Interviewer: The target is HmoA, a heme-degrading monooxygenase from Actinomycetes, and the binder is a nanobody, numbered sequentially along its chain.

The target sequence is: MSRLRVLVYAAAPESDPDAVSAAYRRISEALRGTPGLLGNELLRSTLDDGAFLVMSEWESREAFEGWEQGSSHRDTTAPLRPFQDASKGRPFGIYQVVASY

The starting nanobody is: EVQLVESGGGVVQPGGSLRLSCAASGFTISDYILYWYRQAAGIERELIASINIAGVTNYVDSVKGRFTISRDNSENTMYLQMNSLRAEDTGLYYCAALRIKDRLFDWEEYWGQGTLVTVSS

Co-folded model of the target and the binder:
Amino acid sequence: MSRLRVLVYAAAPESDPDAVSAAYRRISEALRGTPGLLGNELLRSTLDDGAFLVMSEWESREAFEGWEQGSSHRDTTAPLRPFQDASKGRPFGIYQVVASY
Amino acid sequence: EVQLVESGGGVVQPGGSLRLSCAASGFTISDYILYWYRQAAGIERELIASINIAGVTNYVDSVKGRFTISRDNSENTMYLQMNSLRAEDTGLYYCAALRIKDRLFDWEEYWGQGTLVTVSS
Repeated sequence: MSRLRVLVYAAAPESDPDAVSAAYRRISEALRGTPGLLGNELLRSTLDDGAFLVMSEWESREAFEGWEQGSSHRDTTAPLRPFQDASKGRPFGIYQVVASY
Repeated sequence: EVQLVESGGGVVQPGGSLRLSCAASGFTISDYILYWYRQAAGIERELIASINIAGVTNYVDSVKGRFTISRDNSENTMYLQMNSLRAEDTGLYYCAALRIKDRLFDWEEYWGQGTLVTVSS
């Protein structure tokens, strides 16, 4: 029950529908080998055109916070910042895994 | 000193239009996600429109097709064009701006004080 899911909501403009995917590729290259990172995926909404979700899974909250407090995380995530989507009030969500089947 | 100041509210007939403005001072809106919220009497504040840094907009269903959010970074101002107004659009309208700083838990969020919109015959 210690795993953490971090969700970053993004939206691509119609004029550049690949913008989020391109930003994600740059981020994913920089994340390779990150301690405590279990997985990272880009999800495209099937209901809302141009809406995306970057979902990462971490061993623990401490692993995520350790990475976020490191010197390189700001530069690693910069490519996605223009496309952050606040339609849900915040462009991110953080969830602790409380059940798995 | 950071401020967001709404203007353009007023009394309008059903079917009418209003254009709300939100002028920022003390910071530059270009790095911020921008929002409009509204609050009817006795109800919690509702997010109705947002526009991200790249210009992508989102709306709640009740205003889609009638309201348009926009930003003018050169005038440091955001707008809400409200068309085909209905009685249920009556409320206090707030603008807001948000930027993620260094960490997800460390963001800047600024709010205006609101401008009143009344839709009545």

Where is the site?

Designer: It centres on target residues P82 to I94, which run from a helix through a loop into a strand, along with helical residues between R61 and R74 and a patch around A11. All structures and binding outcomes here are computational predictions, not measurements.

Interviewer: What does N52T do in the binder's CDR2?

Designer: N52 hydrogen-bonds to the backbone of target F83 and Q84. The substitution is predicted to be harmless but no gain, so asparagine stays. Threonine only grazes target P82 through D85, suggesting those bonds are dispensable with a small polar replacement.

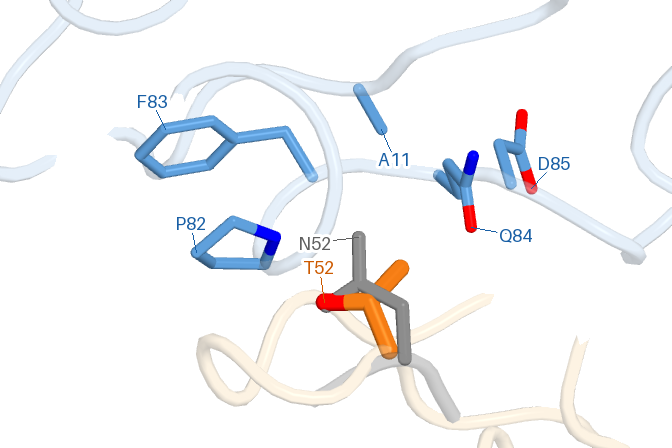
N52T near target P82 to D85, with the old side chain gray, the new one orange and target residues blue. Dashes in these pictures mark polar contacts in a single prediction; the text follows the consensus of the predictions, so the two can differ.

Interviewer: And A54M, in the same loop?

Designer: A54 rests against target P82 and F83, sharing a backbone hydrogen bond with P82. Methionine is expected to hurt. It keeps the same contacts, so they don't explain the loss.

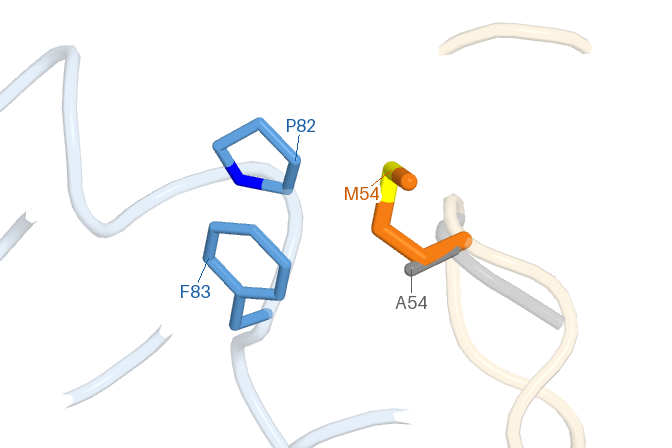
A54M beside target P82 and F83.

Interviewer: What about its neighbour, with I53Y?

Designer: I53 lies against target P82. Tyrosine is predicted to destabilize the complex. This variant cannot be placed reliably, so poor accommodation of the ring is only a guess.

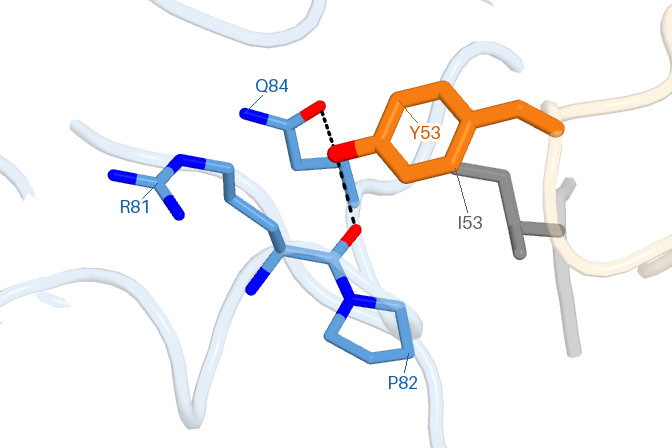
I53Y with target R81, P82 and Q84.

Interviewer: How do F105L and W107G fare together in CDR3?

Designer: F105 touches target R61 and I94, while W107 touches R90 and F92. The pair is expected to help, giving the best design so far. L105 meets target F92, and G107 has no lasting contact. Binder V56 also gains target A12, and binder R103 gains Q69. Less bulk may let the loop settle better, but neither substitution can be credited alone.

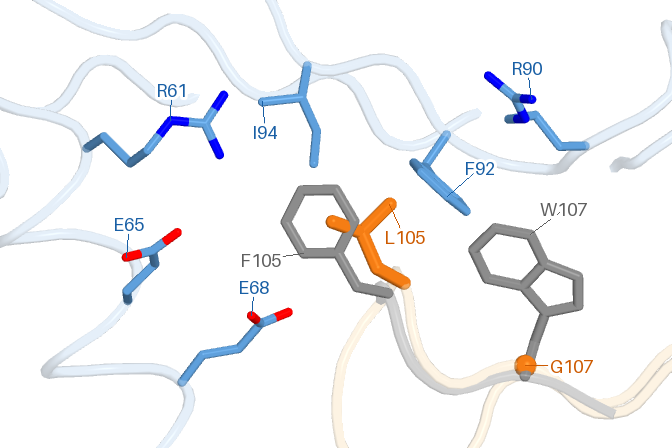
F105L and W107G among target R61, R90, F92 and I94.

Interviewer: Building on that pair, what does L104A do?

Designer: L104, in CDR3, sits against target F92 and I94, and its backbone hydrogen-bonds to E68. Alanine is predicted to be harmful. The bond and the F92 contact survive, but I94 is lost, so leucine's nonpolar reach probably matters.

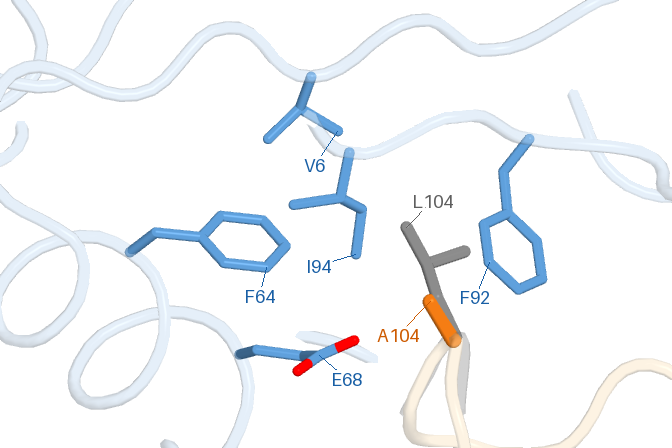
L104A with target E68, F92 and I94.

Interviewer: What about N52L with T57A in CDR2?

Designer: In the best design so far, N52 touches target F83 and bonds to its backbone, while T57 has no consistent target partner. This variant is expected to hurt badly. Its modelled position is too uncertain to show why.

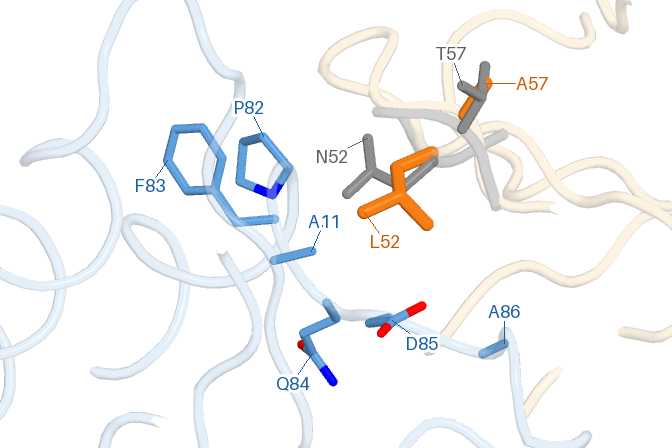
N52L and T57A near target A11 and P82 to A86.

Interviewer: And N52L alone?

Designer: Replacing just that asparagine, with its bond to target F83, is predicted to destabilize the complex greatly. Leucine touches F83, Q84 and D85 without the bond. Binder I33 also loses target A86 and P91, and binder L104 loses I94. Since threonine is tolerated, the likely trouble is a larger, nonpolar group against polar backbone. That could account for the preceding pair's result too.

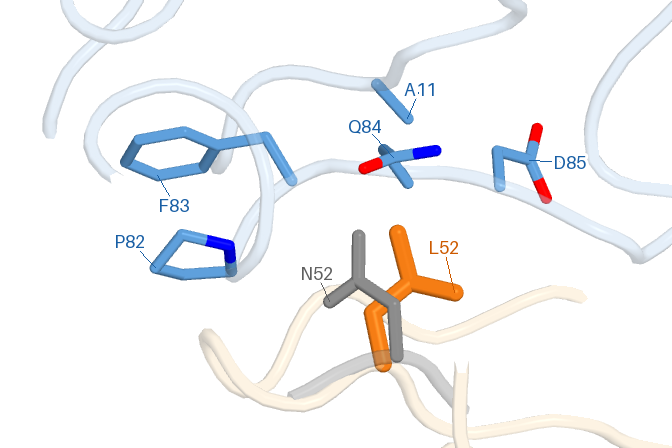
N52L beside target F83, Q84 and D85.

Interviewer: What happens when I100V accompanies L104A?

Designer: In CDR3, I100 contacts target P91, while L104 contacts F92 and I94 and bonds to E68. The combination is predicted to be harmful. V100 merely brushes target R81 and Q84, and A104 again loses I94. Binder N58 gains a hydrogen bond to target D85 and binder L105 reaches I94, apparently without compensating. As L104A is unfavourable alone, valine's own effect is unclear.

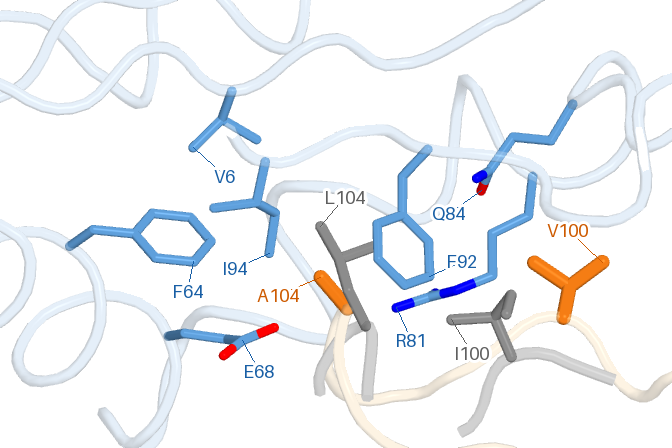
I100V and L104A with target R81, Q84, F92 and I94.

Interviewer: How about D102Q, also in CDR3?

Designer: D102 forms a salt bridge with target R74, and its backbone bonds to H73. Glutamine is expected to make little difference, so aspartate stays. Q102 keeps the H73 bond and hydrogen-bonds to the backbone of target E68 and G70, which may offset the lost salt bridge.

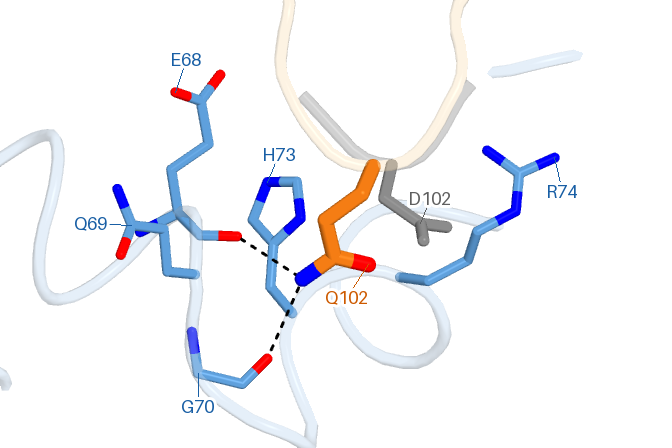
D102Q among target E68, G70, H73 and R74.

Interviewer: Back in CDR2, what does N58K do?

Designer: N58 leans on target S87. Lysine is predicted to stabilize the complex and joins the best design so far. It also touches S87, so that contact doesn't explain the gain. Longer-range attraction to target D49 or D85 is possible, though no salt bridge appears.

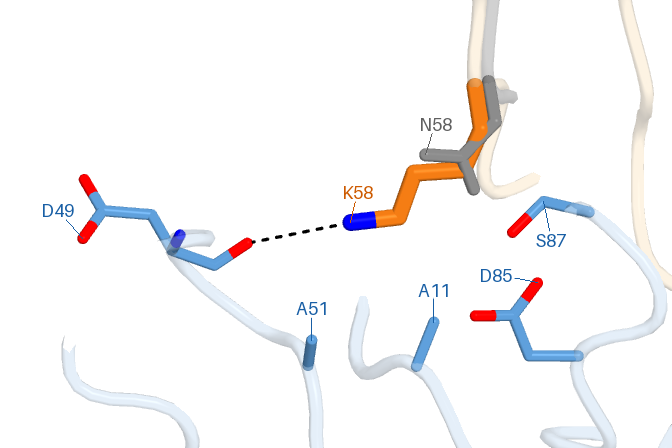
N58K with target D49, D85 and S87.

Interviewer: And I33L combined with L104D?

Designer: I33, in CDR1, contacts target Q84, A86 and P91. L104 at this stage touches F92 and bonds to E68. Together the substitutions are predicted to be very harmful. L33 meets target D85 and A86, while D104 hardly reaches E68 and F92. Binder N52 and I53 lose hydrogen bonds they now make to the backbone of target A11 and P82, respectively. A negative charge beside E68 and an aromatic ring plausibly fits poorly, but either substitution could contribute.

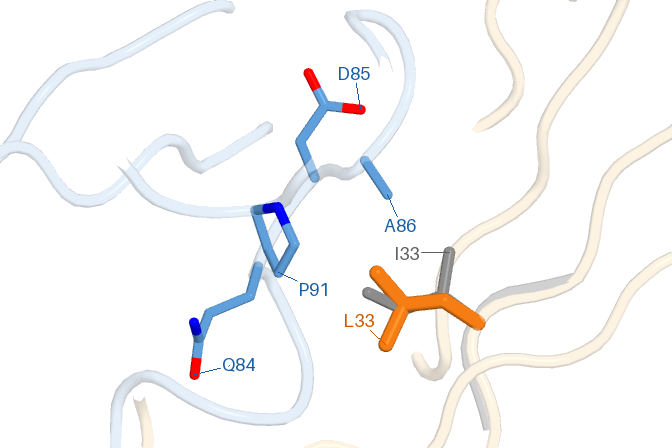
I33L with target Q84, D85, A86 and P91.

Interviewer: What about I33V by itself?

Designer: Isoleucine spans target Q84, A86 and P91, and shortening it is expected to hurt. Valine retains only A86, probably lacking the length to bridge this loop.

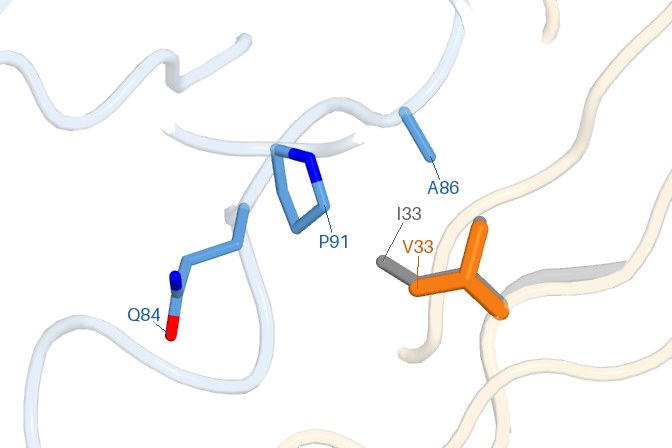
I33V beside target Q84, A86 and P91.

Interviewer: How does L104R fare?

Designer: Leucine has its contact with target F92 and its backbone bond to E68. Arginine is predicted to destabilize the complex. It finds no stable partner, and binder N52 loses its bond to target A11. A long, charged side chain seems ill-suited to this nonpolar patch.

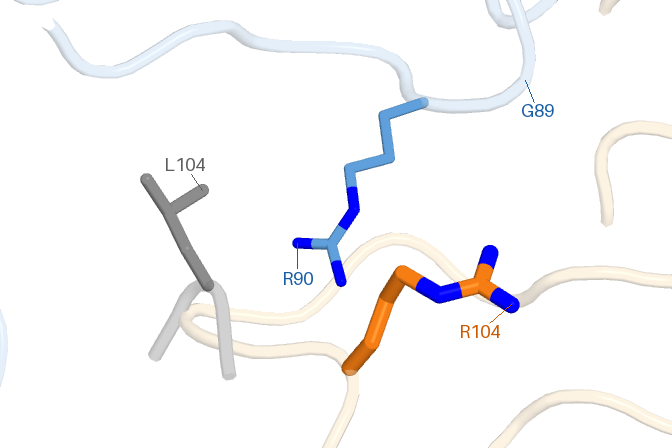
L104R near target G89 and R90, with the old binder laid onto the new pose.

Interviewer: What comes of V56L with R103H?

Designer: V56, in CDR2, covers target A11, A12 and P13, and R103, in CDR3, touches E68. This variant is expected to hurt severely. L56 keeps valine's contacts, and H103 hydrogen-bonds to target E68 and touches Q69. However, binder I33 loses target Q84, and binder N52 and I53 lose their bonds to A11 and P82. Local gains may come at the expense of the wider fit, though the blame cannot be divided.

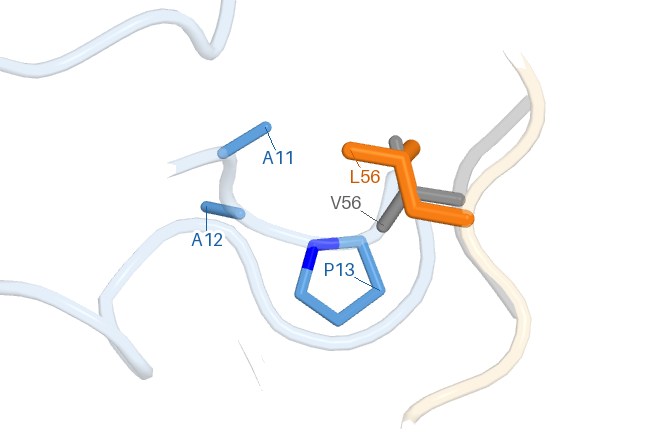
V56L beside target A11, A12 and P13.

Interviewer: And Y35F in CDR1?

Designer: Y35 hydrogen-bonds to the backbone of target G89 in the starting design, but only skims that residue in the best design so far. Phenylalanine is predicted to be helpful and is carried forward. F35 rests on target A86, and binder L104 regains F64, although binder L98 loses P91. Removing a hydroxyl that no longer bonds to the target may make the ring easier to bury.

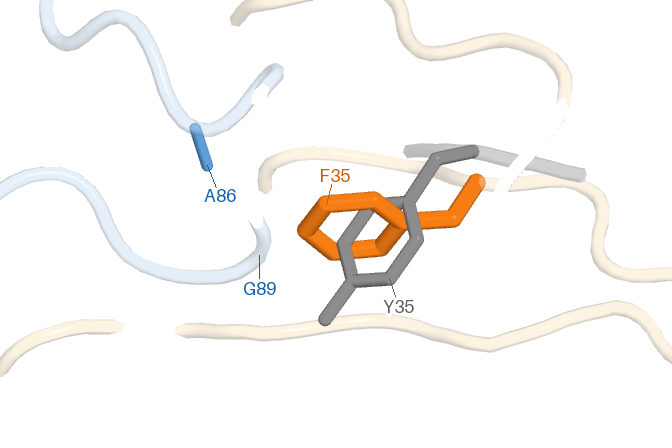
Y35F with target A86 and G89.

Interviewer: With F35 in place, what does L104A do?

Designer: L104 now contacts target F64, F92 and I94, with its backbone bonded to E68. Alanine is again expected to hurt, keeping only F92 and the bond. Binder I33 loses target Q84 and P91, and binder N52 loses its bond to Q84. Binder S50 gains S87, but binder R99 approaches the likewise positive target R74. Leucine probably helps seat the whole interface.

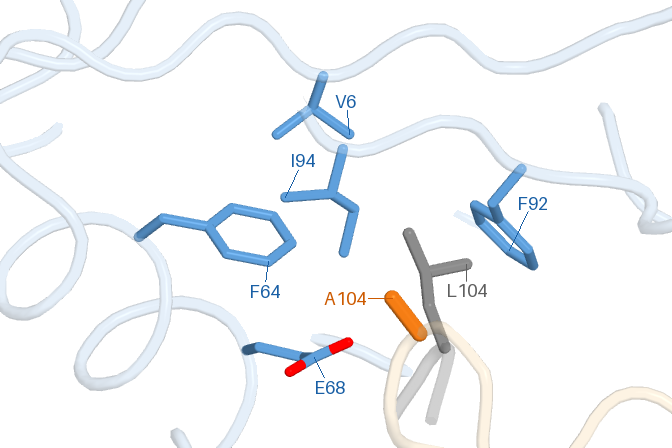
L104A among target F64, E68, F92 and I94.

Interviewer: Which design is best overall?

Designer: The one carrying Y35F, N58K, F105L and W107G. Together they are predicted to stabilize the complex greatly relative to the start, and the interface is modelled with confidence.

Its sequence is: EVQLVESGGGVVQPGGSLRLSCAASGFTISDYILFWYRQAAGIERELIASINIAGVTKYVDSVKGRFTISRDNSENTMYLQMNSLRAEDTGLYYCAALRIKDRLLDGEEYWGQGTLVTVSS

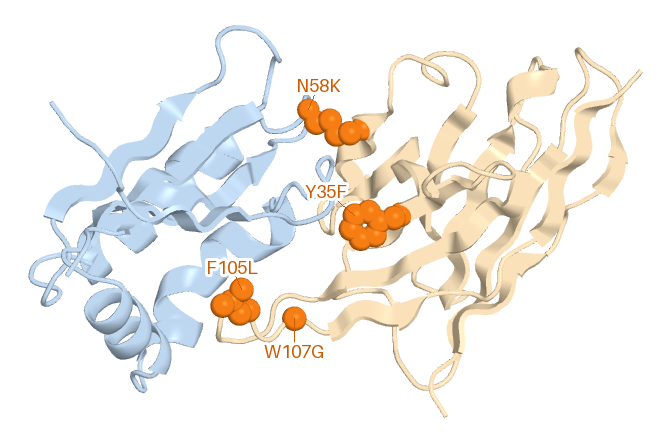
The final complex, with the target pale blue, the binder pale orange and side chains that differ from the start as orange spheres.

Interviewer: What does this target want from a binder?

Designer: The predictions favor nonpolar side chains of the proper reach: binder L104 against target F64, F92 and I94, and binder I33 across Q84, A86 and P91, supported by binder F35 and I100. In CDR2 they favor a small polar residue at 52, isoleucine at 53 and alanine at 54 along target P82 to Q84, plus lysine at 58. In CDR3, leucine at 105 and glycine at 107 are favored as a pair, while 102 accepts aspartate or glutamine.

They argue against shortening or charging 104, valine at 33, leucine at 52, tyrosine at 53, methionine at 54, and combining V56L with R103H.